# Tuning a minibinder against an ArsR/SmtB metalloregulator

The target is a bacterial metalloregulator, a transcription factor of the ArsR/SmtB family.

Target sequence: MSDFTWITSLDDLTEAAECFRTLAHPVRLRMIEVLLDHRLTVGEIAELCEIQPHAASEHLGMMRDRGLLDAEREGRKMFYTIAEPGLRSIMDCVHRRYRGEPSCDRPPVNQKENAR

Starting binder sequence: GPTLAEIIIAAIRNAKSLEELLANAAAGWLLFRKADREGDPEVTRALAKAFLEALIAMAKSNVEESNRRLREYYGDDDIPYDLDKYEQFLQ

Predicted complex (target, then binder):
Amino acid sequence: MSDFTWITSLDDLTEAAECFRTLAHPVRLRMIEVLLDHRLTVGEIAELCEIQPHAASEHLGMMRDRGLLDAEREGRKMFYTIAEPGLRSIMDCVHRRYRGEPSCDRPPVNQKENAR
Amino acid sequence: GPTLAEIIIAAIRNAKSLEELLANAAAGWLLFRKADREGDPEVTRALAKAFLEALIAMAKSNVEESNRRLREYYGDDDIPYDLDKYEQFLQ
């Protein structure tokens, strides 16, 4: 008999579903990829992702609103960094699939690569 | 008996509809964040793999609808990515 009593609220599931739906977008996955090891401005992200700055700002705002990214203003520029540490684990799986490495092990205790 | 993570991963893999897939992945997301906070890398990695499989399945099953929603949101002039290339990227 399957047991789902560990799920505590529909609100939590709804929020989780919106985070997952936000991640299921190719431009947003590319933005996460470029941000894994970098702290970048909206303009830099737009250039790296080959989209207009206003479109980049909208994608980044969606991810910030879901707690996936952090934004910090410094002077006239807005910088983005990864906020959800689990995103690295997801992107590691993307990289392993692309490289075709069945046994490429990243030690669990590797250095923190996310921006703070 | 199977762990909670194993149960959720099997549920994601055996989902028979997009709605069931999303519901199972949402439950997995909550467990994934808990496992990640608690420093359980084996559970975290297993769930991350299942999430990637679910993301790919969602993209493949809804390419035309995803294109329509992107056009509605961005307009034709601002569509930033070809979803056919998205499938190639995820392969």

Every structure and binding outcome here is predicted, not measured.

## The binder's outer helices

What does L4K/F89D do? It puts charges in place of binder Leu4 in helix 1 and Phe89 in helix 4, whose contacts are unknown because the starting design cannot be placed reliably.

Result: By the model, binding is about as likely as before. The placement remains uncertain, and the starting design stays the incumbent, the best so far.

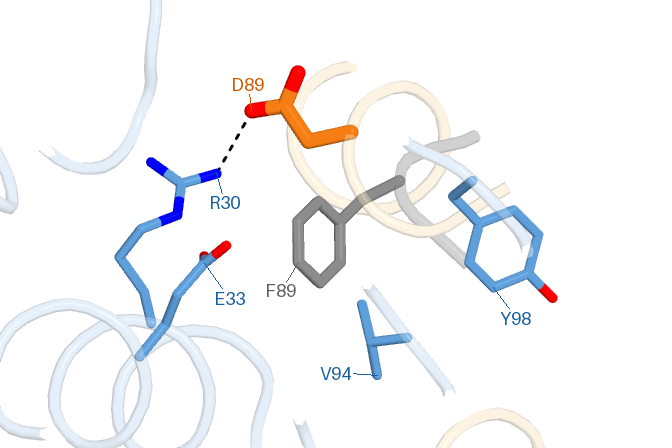
F89D near target Arg30, Glu33, Val94 and Tyr98, with the old side chain gray, the new one orange and target residues blue. The close-ups each come from a single predicted structure, whose polar contacts are dashed; a bond that most other predictions lack is treated as absent in the text.

What about L4K alone, changing only that helix 1 leucine?

Result: The predicted chance of binding hardly moves. Lys4 rests against target Trp6, but the mutation is not kept.

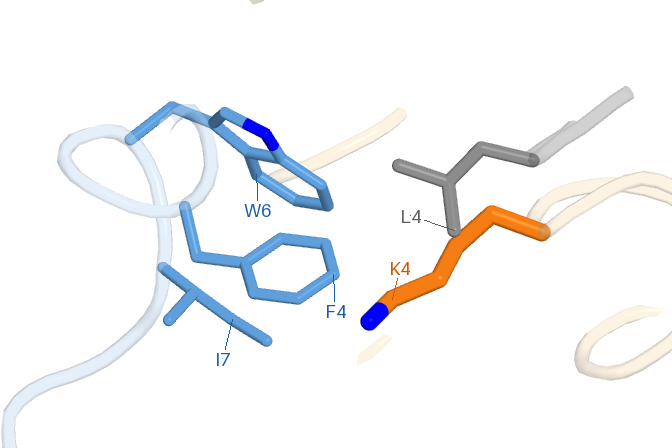
L4K beside target Phe4, Trp6 and Ile7.

## The central helices

How does A48T/M58D fare? Binder Ala48 and Met58 both sit in helix 3, with no dependable contacts yet.

Result: This variant is less likely to bind, by the model. Without a reliable pose, contacts cannot explain why.

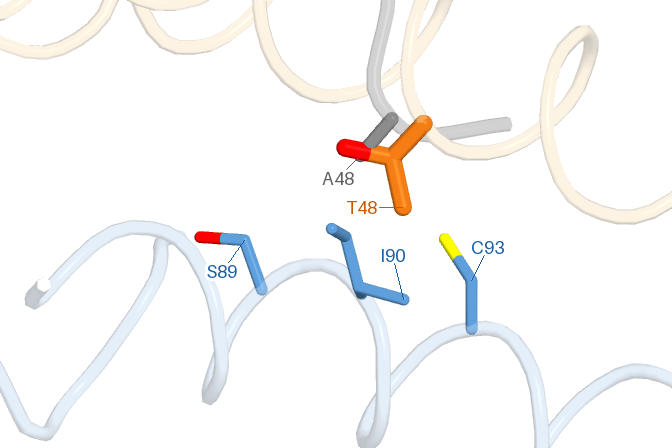
A48T near target Ser89, Ile90 and Cys93.

What happens with F51L? It trades binder Phe51, a helix 3 aromatic with no established partners, for a smaller hydrophobic residue.

Result: The model finds binding far more likely, and this becomes the incumbent. Leu51 nestles against target Phe20 and Ile90, suggesting that leucine fits a greasy patch where the rigid ring does not.

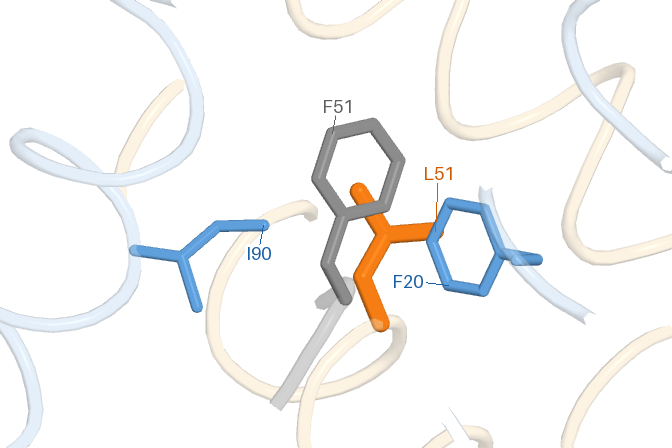
F51L with target Phe20 and Ile90.

Where does W29I/A59Y lead? Binder Trp29 in helix 2 lies against target Ala16, Glu84, Gly86 and Ile90, while binder Ala59 meets target His25.

Result: Binding becomes far less likely in the model, and the pose turns uncertain. Losing the broad tryptophan ring, crowding in a tyrosine, or both could be responsible.

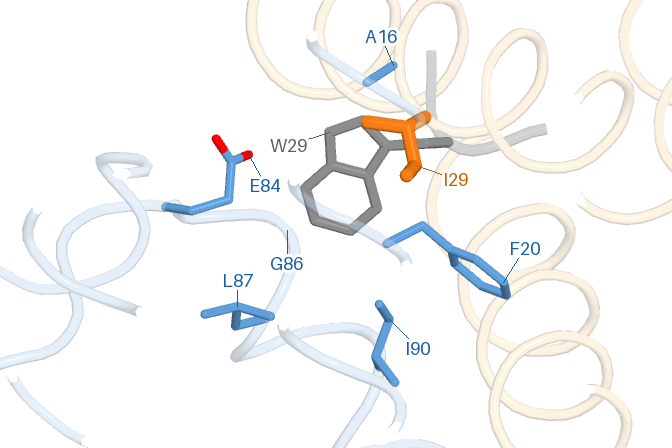
W29I among target Ala16, Phe20, Glu84, Gly86 and Ile90.

## Around the binder's loop and tail

Does D78Y matter? Binder Asp78, in the loop after helix 3, has no consistent target partner.

Result: Modelled binding is about equally likely, and the incumbent stays. Tyr78 finds no lasting partner either, which probably explains the indifference.

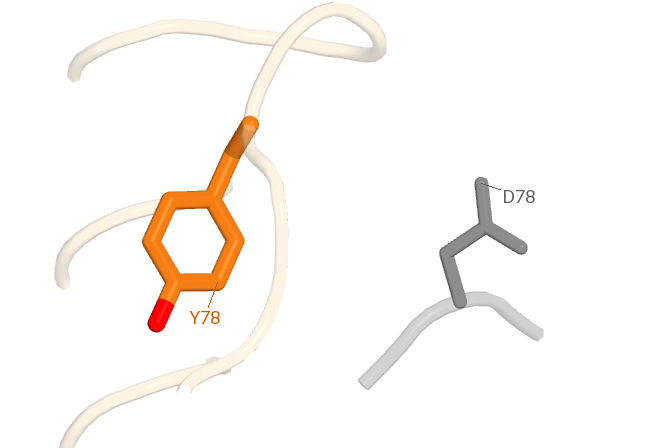
D78Y, with the old binder laid onto the new pose and no target residue close enough to draw.

What comes of V63F/Y81M? Binder Val63 in helix 3 grazes target Pro26, and binder Tyr81 in the loop leans on target Pro26 and Arg30.

Result: The model rates this pair less likely to bind. Phe63 still only grazes target Pro26, while Met81 touches target Pro26 and Val27. Losing the arginine contact may hurt, but neither mutation is tested alone.

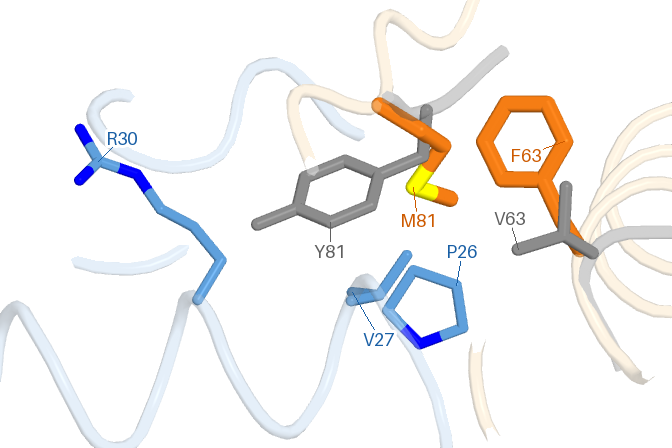
V63F/Y81M near target Pro26, Val27 and Arg30.

How about Q91T? Gln91 ends the binder chain and makes no persistent target contact.

Result: Binding is predicted to be about as likely, so Gln91 stays. The threonine does not engage the target either.

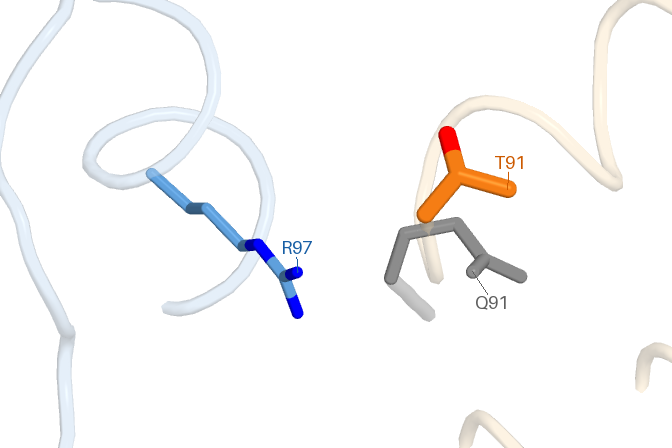
Q91T near target Arg97, with the old binder laid onto the new pose.

## Helices 2 and 3 across the target

What does R33H change? Binder Arg33 in helix 2 forms a salt bridge with target Glu84.

Result: By the model, the variant is less likely to bind. His33 hydrogen-bonds to the glutamate, but the salt bridge goes, as does binder Asp36's hydrogen bond to target Ser89. Shorter and mostly neutral, histidine seems a poor substitute opposite an acid.

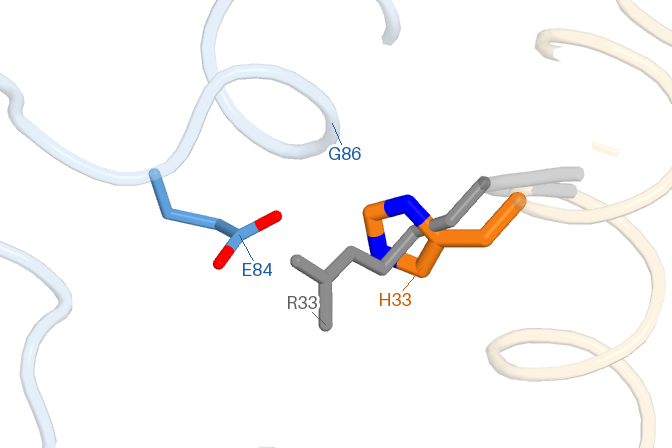
R33H beside target Glu84 and Gly86.

And M58L? Binder Met58 sits against target Phe20 and Ala24.

Result: The predicted likelihood of binding holds steady, and Met58 stays. Leu58 keeps both partners, so either hydrophobic side chain appears to serve.

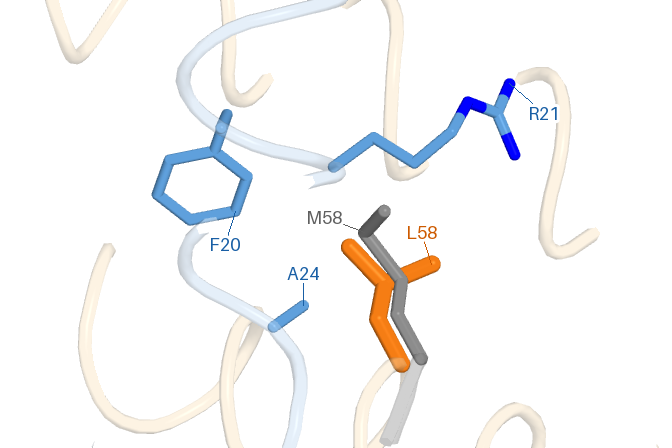
M58L with target Phe20, Arg21 and Ala24.

What follows from L55M/Y73K, both in helix 3? Binder Leu55 contacts target Phe20, Leu23 and Ala24, while binder Tyr73 has no regular partner.

Result: This variant is far more likely to bind, by the model, and both mutations carry forward. The pose shifts, Met55 additionally reaches target Leu29 and Ile90, and Lys73 forms a salt bridge with target Glu58. Flexible hydrophobic packing and charge pairing may both help, though their shares cannot be separated.

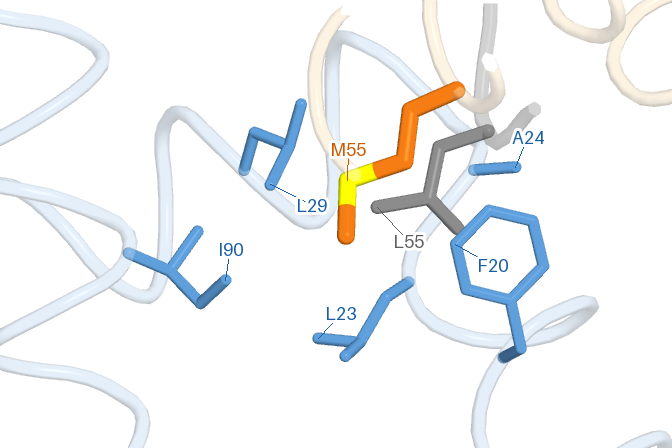
L55M among target Phe20, Leu23, Ala24, Leu29 and Ile90.

How does L22F/R69E compare? Binder Leu22 in helix 2 touches target Ala17 and Arg21, and binder Arg69 in helix 3 brushes target Glu58 and Met62.

Result: The model judges binding less likely. Phe22 adds contact with target Phe20, while Glu69 brushes only target Met62. An acid near target Glu58 may be unwelcome, or the ring too bulky.

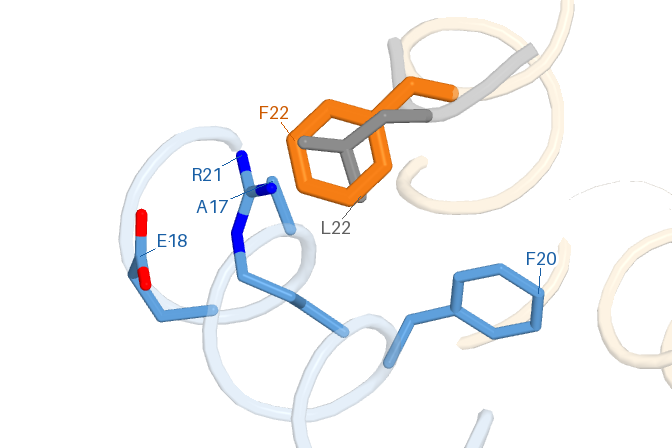
L22F near target Ala17, Glu18, Phe20 and Arg21.

What is the effect of A54G? Binder Ala54 in helix 3 sets its methyl group against target Phe20.

Result: Binding looks about as likely to the model, and Ala54 stays. Gly54 only skims that ring, but binder Leu22 now reaches it, perhaps compensating.

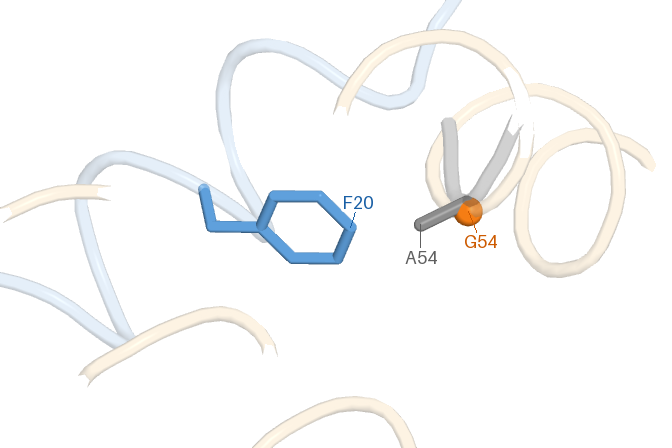
A54G beside target Phe20.

What about A25I? Binder Ala25 meets the same target Phe20 from helix 2.

Result: The variant is predicted less likely to bind. Ile25 keeps the contact, but binder Leu22 loses target Ala17, hinting that a branched side chain crowds this spot.

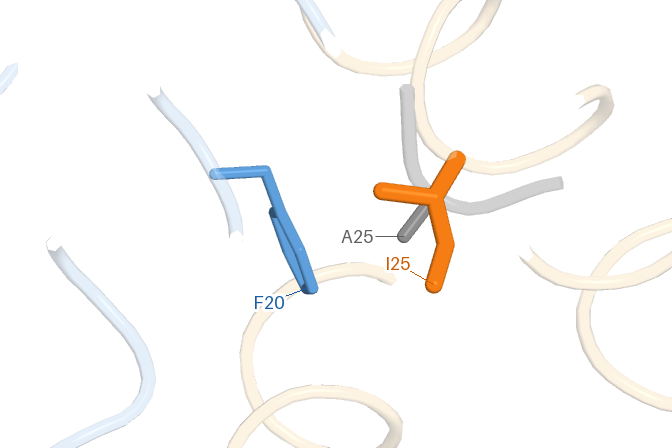
A25I beside target Phe20.

## The edges of the interface

What does D78Y do on the present incumbent? Binder Asp78 now lightly touches target Gln52 and His54.

Result: By the model, binding is more likely, making this the new incumbent. Tyr78 only skims target Gln52, His54 and Ala55, but binder Asp77 gains a backbone hydrogen bond to target Gln52, and binder Ser66 a hydrogen bond to target His25. Since the same mutation was neutral earlier, its benefit probably depends on the shifted pose bringing the loop within reach.

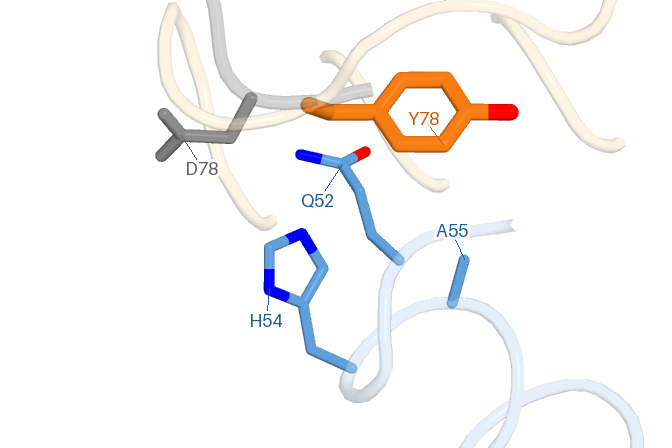
D78Y near target Gln52, His54 and Ala55.

How does L4D play out? Binder Leu4 lies against target Asp3, Phe4 and Trp6.

Result: The modelled chance of binding is much the same, and Leu4 stays. Asp4 gives up those contacts, suggesting that they contribute little.

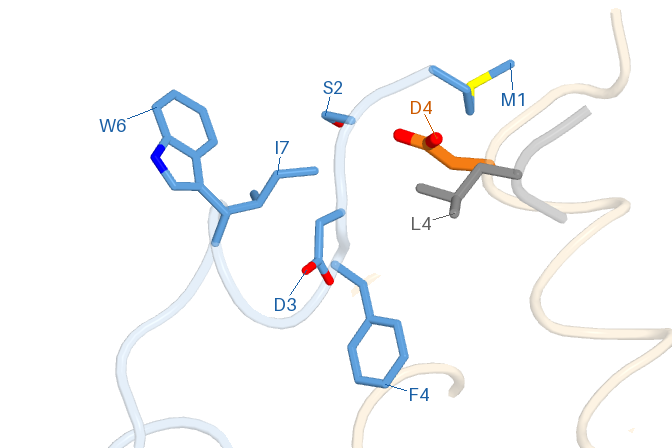
L4D near target Asp3, Phe4, Trp6 and Ile7.

What does A59I/Y86V bring? Binder Ala59 grazes target Ala24 and Pro26, while binder Tyr86 in helix 4 covers target Pro26 and Val27.

Result: The model sees binding as about equally likely, so neither is kept. Ile59 presses closer to the alanine's partners and Val86 loses touch with the target, so gain and loss may cancel.

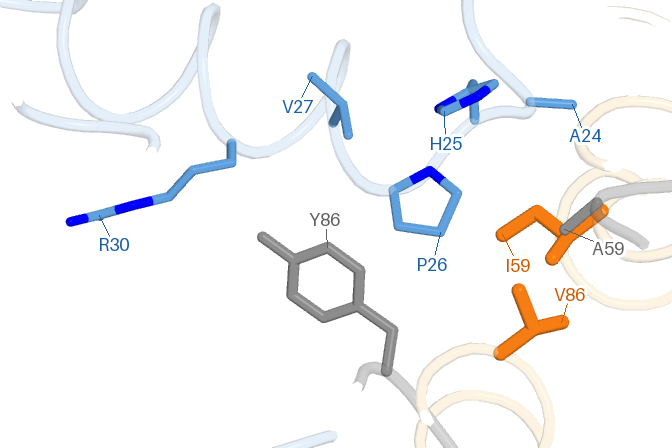
A59I/Y86V around target Ala24, His25, Pro26 and Val27.

And R45E/Y86D? Binder Arg45 in helix 3 sits near the likewise positive target Arg96, and binder Tyr86 again starts on target Pro26 and Val27.

Result: Little changes in the predicted likelihood of binding, and the incumbent stands. Glu45 forms a salt bridge with target Arg96, possibly offset by Asp86 retaining only a glancing contact with target Pro26.

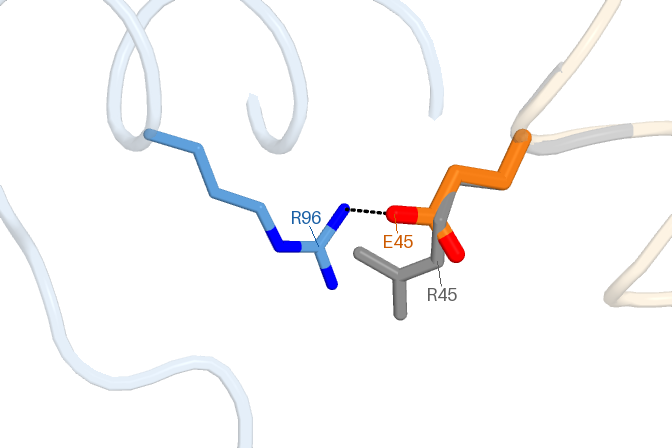
R45E beside target Arg96.

What happens with L70S? Binder Leu70 in helix 3 rests against target Glu58.

Result: Binding is less likely, by the model. Ser70 loses that contact, and binder Asp77 and Ile79 lose their backbone hydrogen bonds to target Gln52. Leucine's bulk may help seat the neighboring loop.

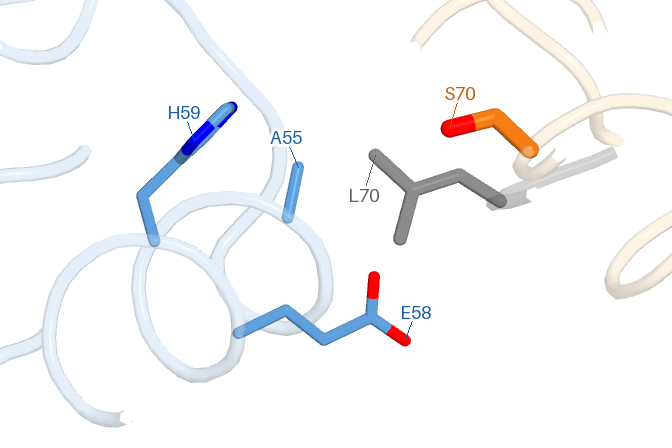
L70S near target Ala55, Glu58 and His59.

## The whole interface

The best design carries F51L/L55M/Y73K/D78Y. Its predicted interface is confident, and by the model it is far more likely to bind than the start.

Final binder sequence: GPTLAEIIIAAIRNAKSLEELLANAAAGWLLFRKADREGDPEVTRALAKALLEAMIAMAKSNVEESNRRLREKYGDDYIPYDLDKYEQFLQ

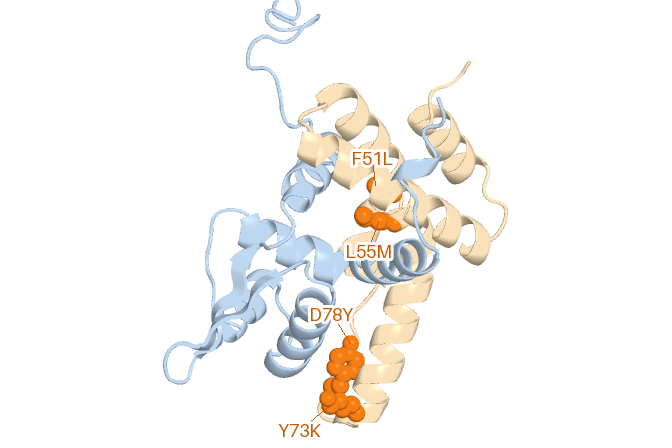
The final complex, with the target pale blue, the binder pale orange and side chains that differ from the start as orange spheres.

The predictions favor a closely fitted hydrophobic center around target Phe20 and Ile90. On the binder, that means leucine over phenylalanine at 51 and a small alanine at 25, with either methionine or leucine at 58. Met55 is favored together with Lys73, which pairs with target Glu58. Binder Trp29 spans a broad surface and looks worth keeping, though it is never changed alone.

Around that center, the predictions favor binder Arg33 opposite target Glu84, a bulky Leu70 against target Glu58, and Tyr78 once its loop lies near target Gln52. Binder positions 4, 54 and 91 tolerate the mutations tried. They argue against isoleucine at 25, histidine at 33 and serine at 70, and, as pairs, against A48T/M58D, V63F/Y81M, L22F/R69E and especially W29I/A59Y.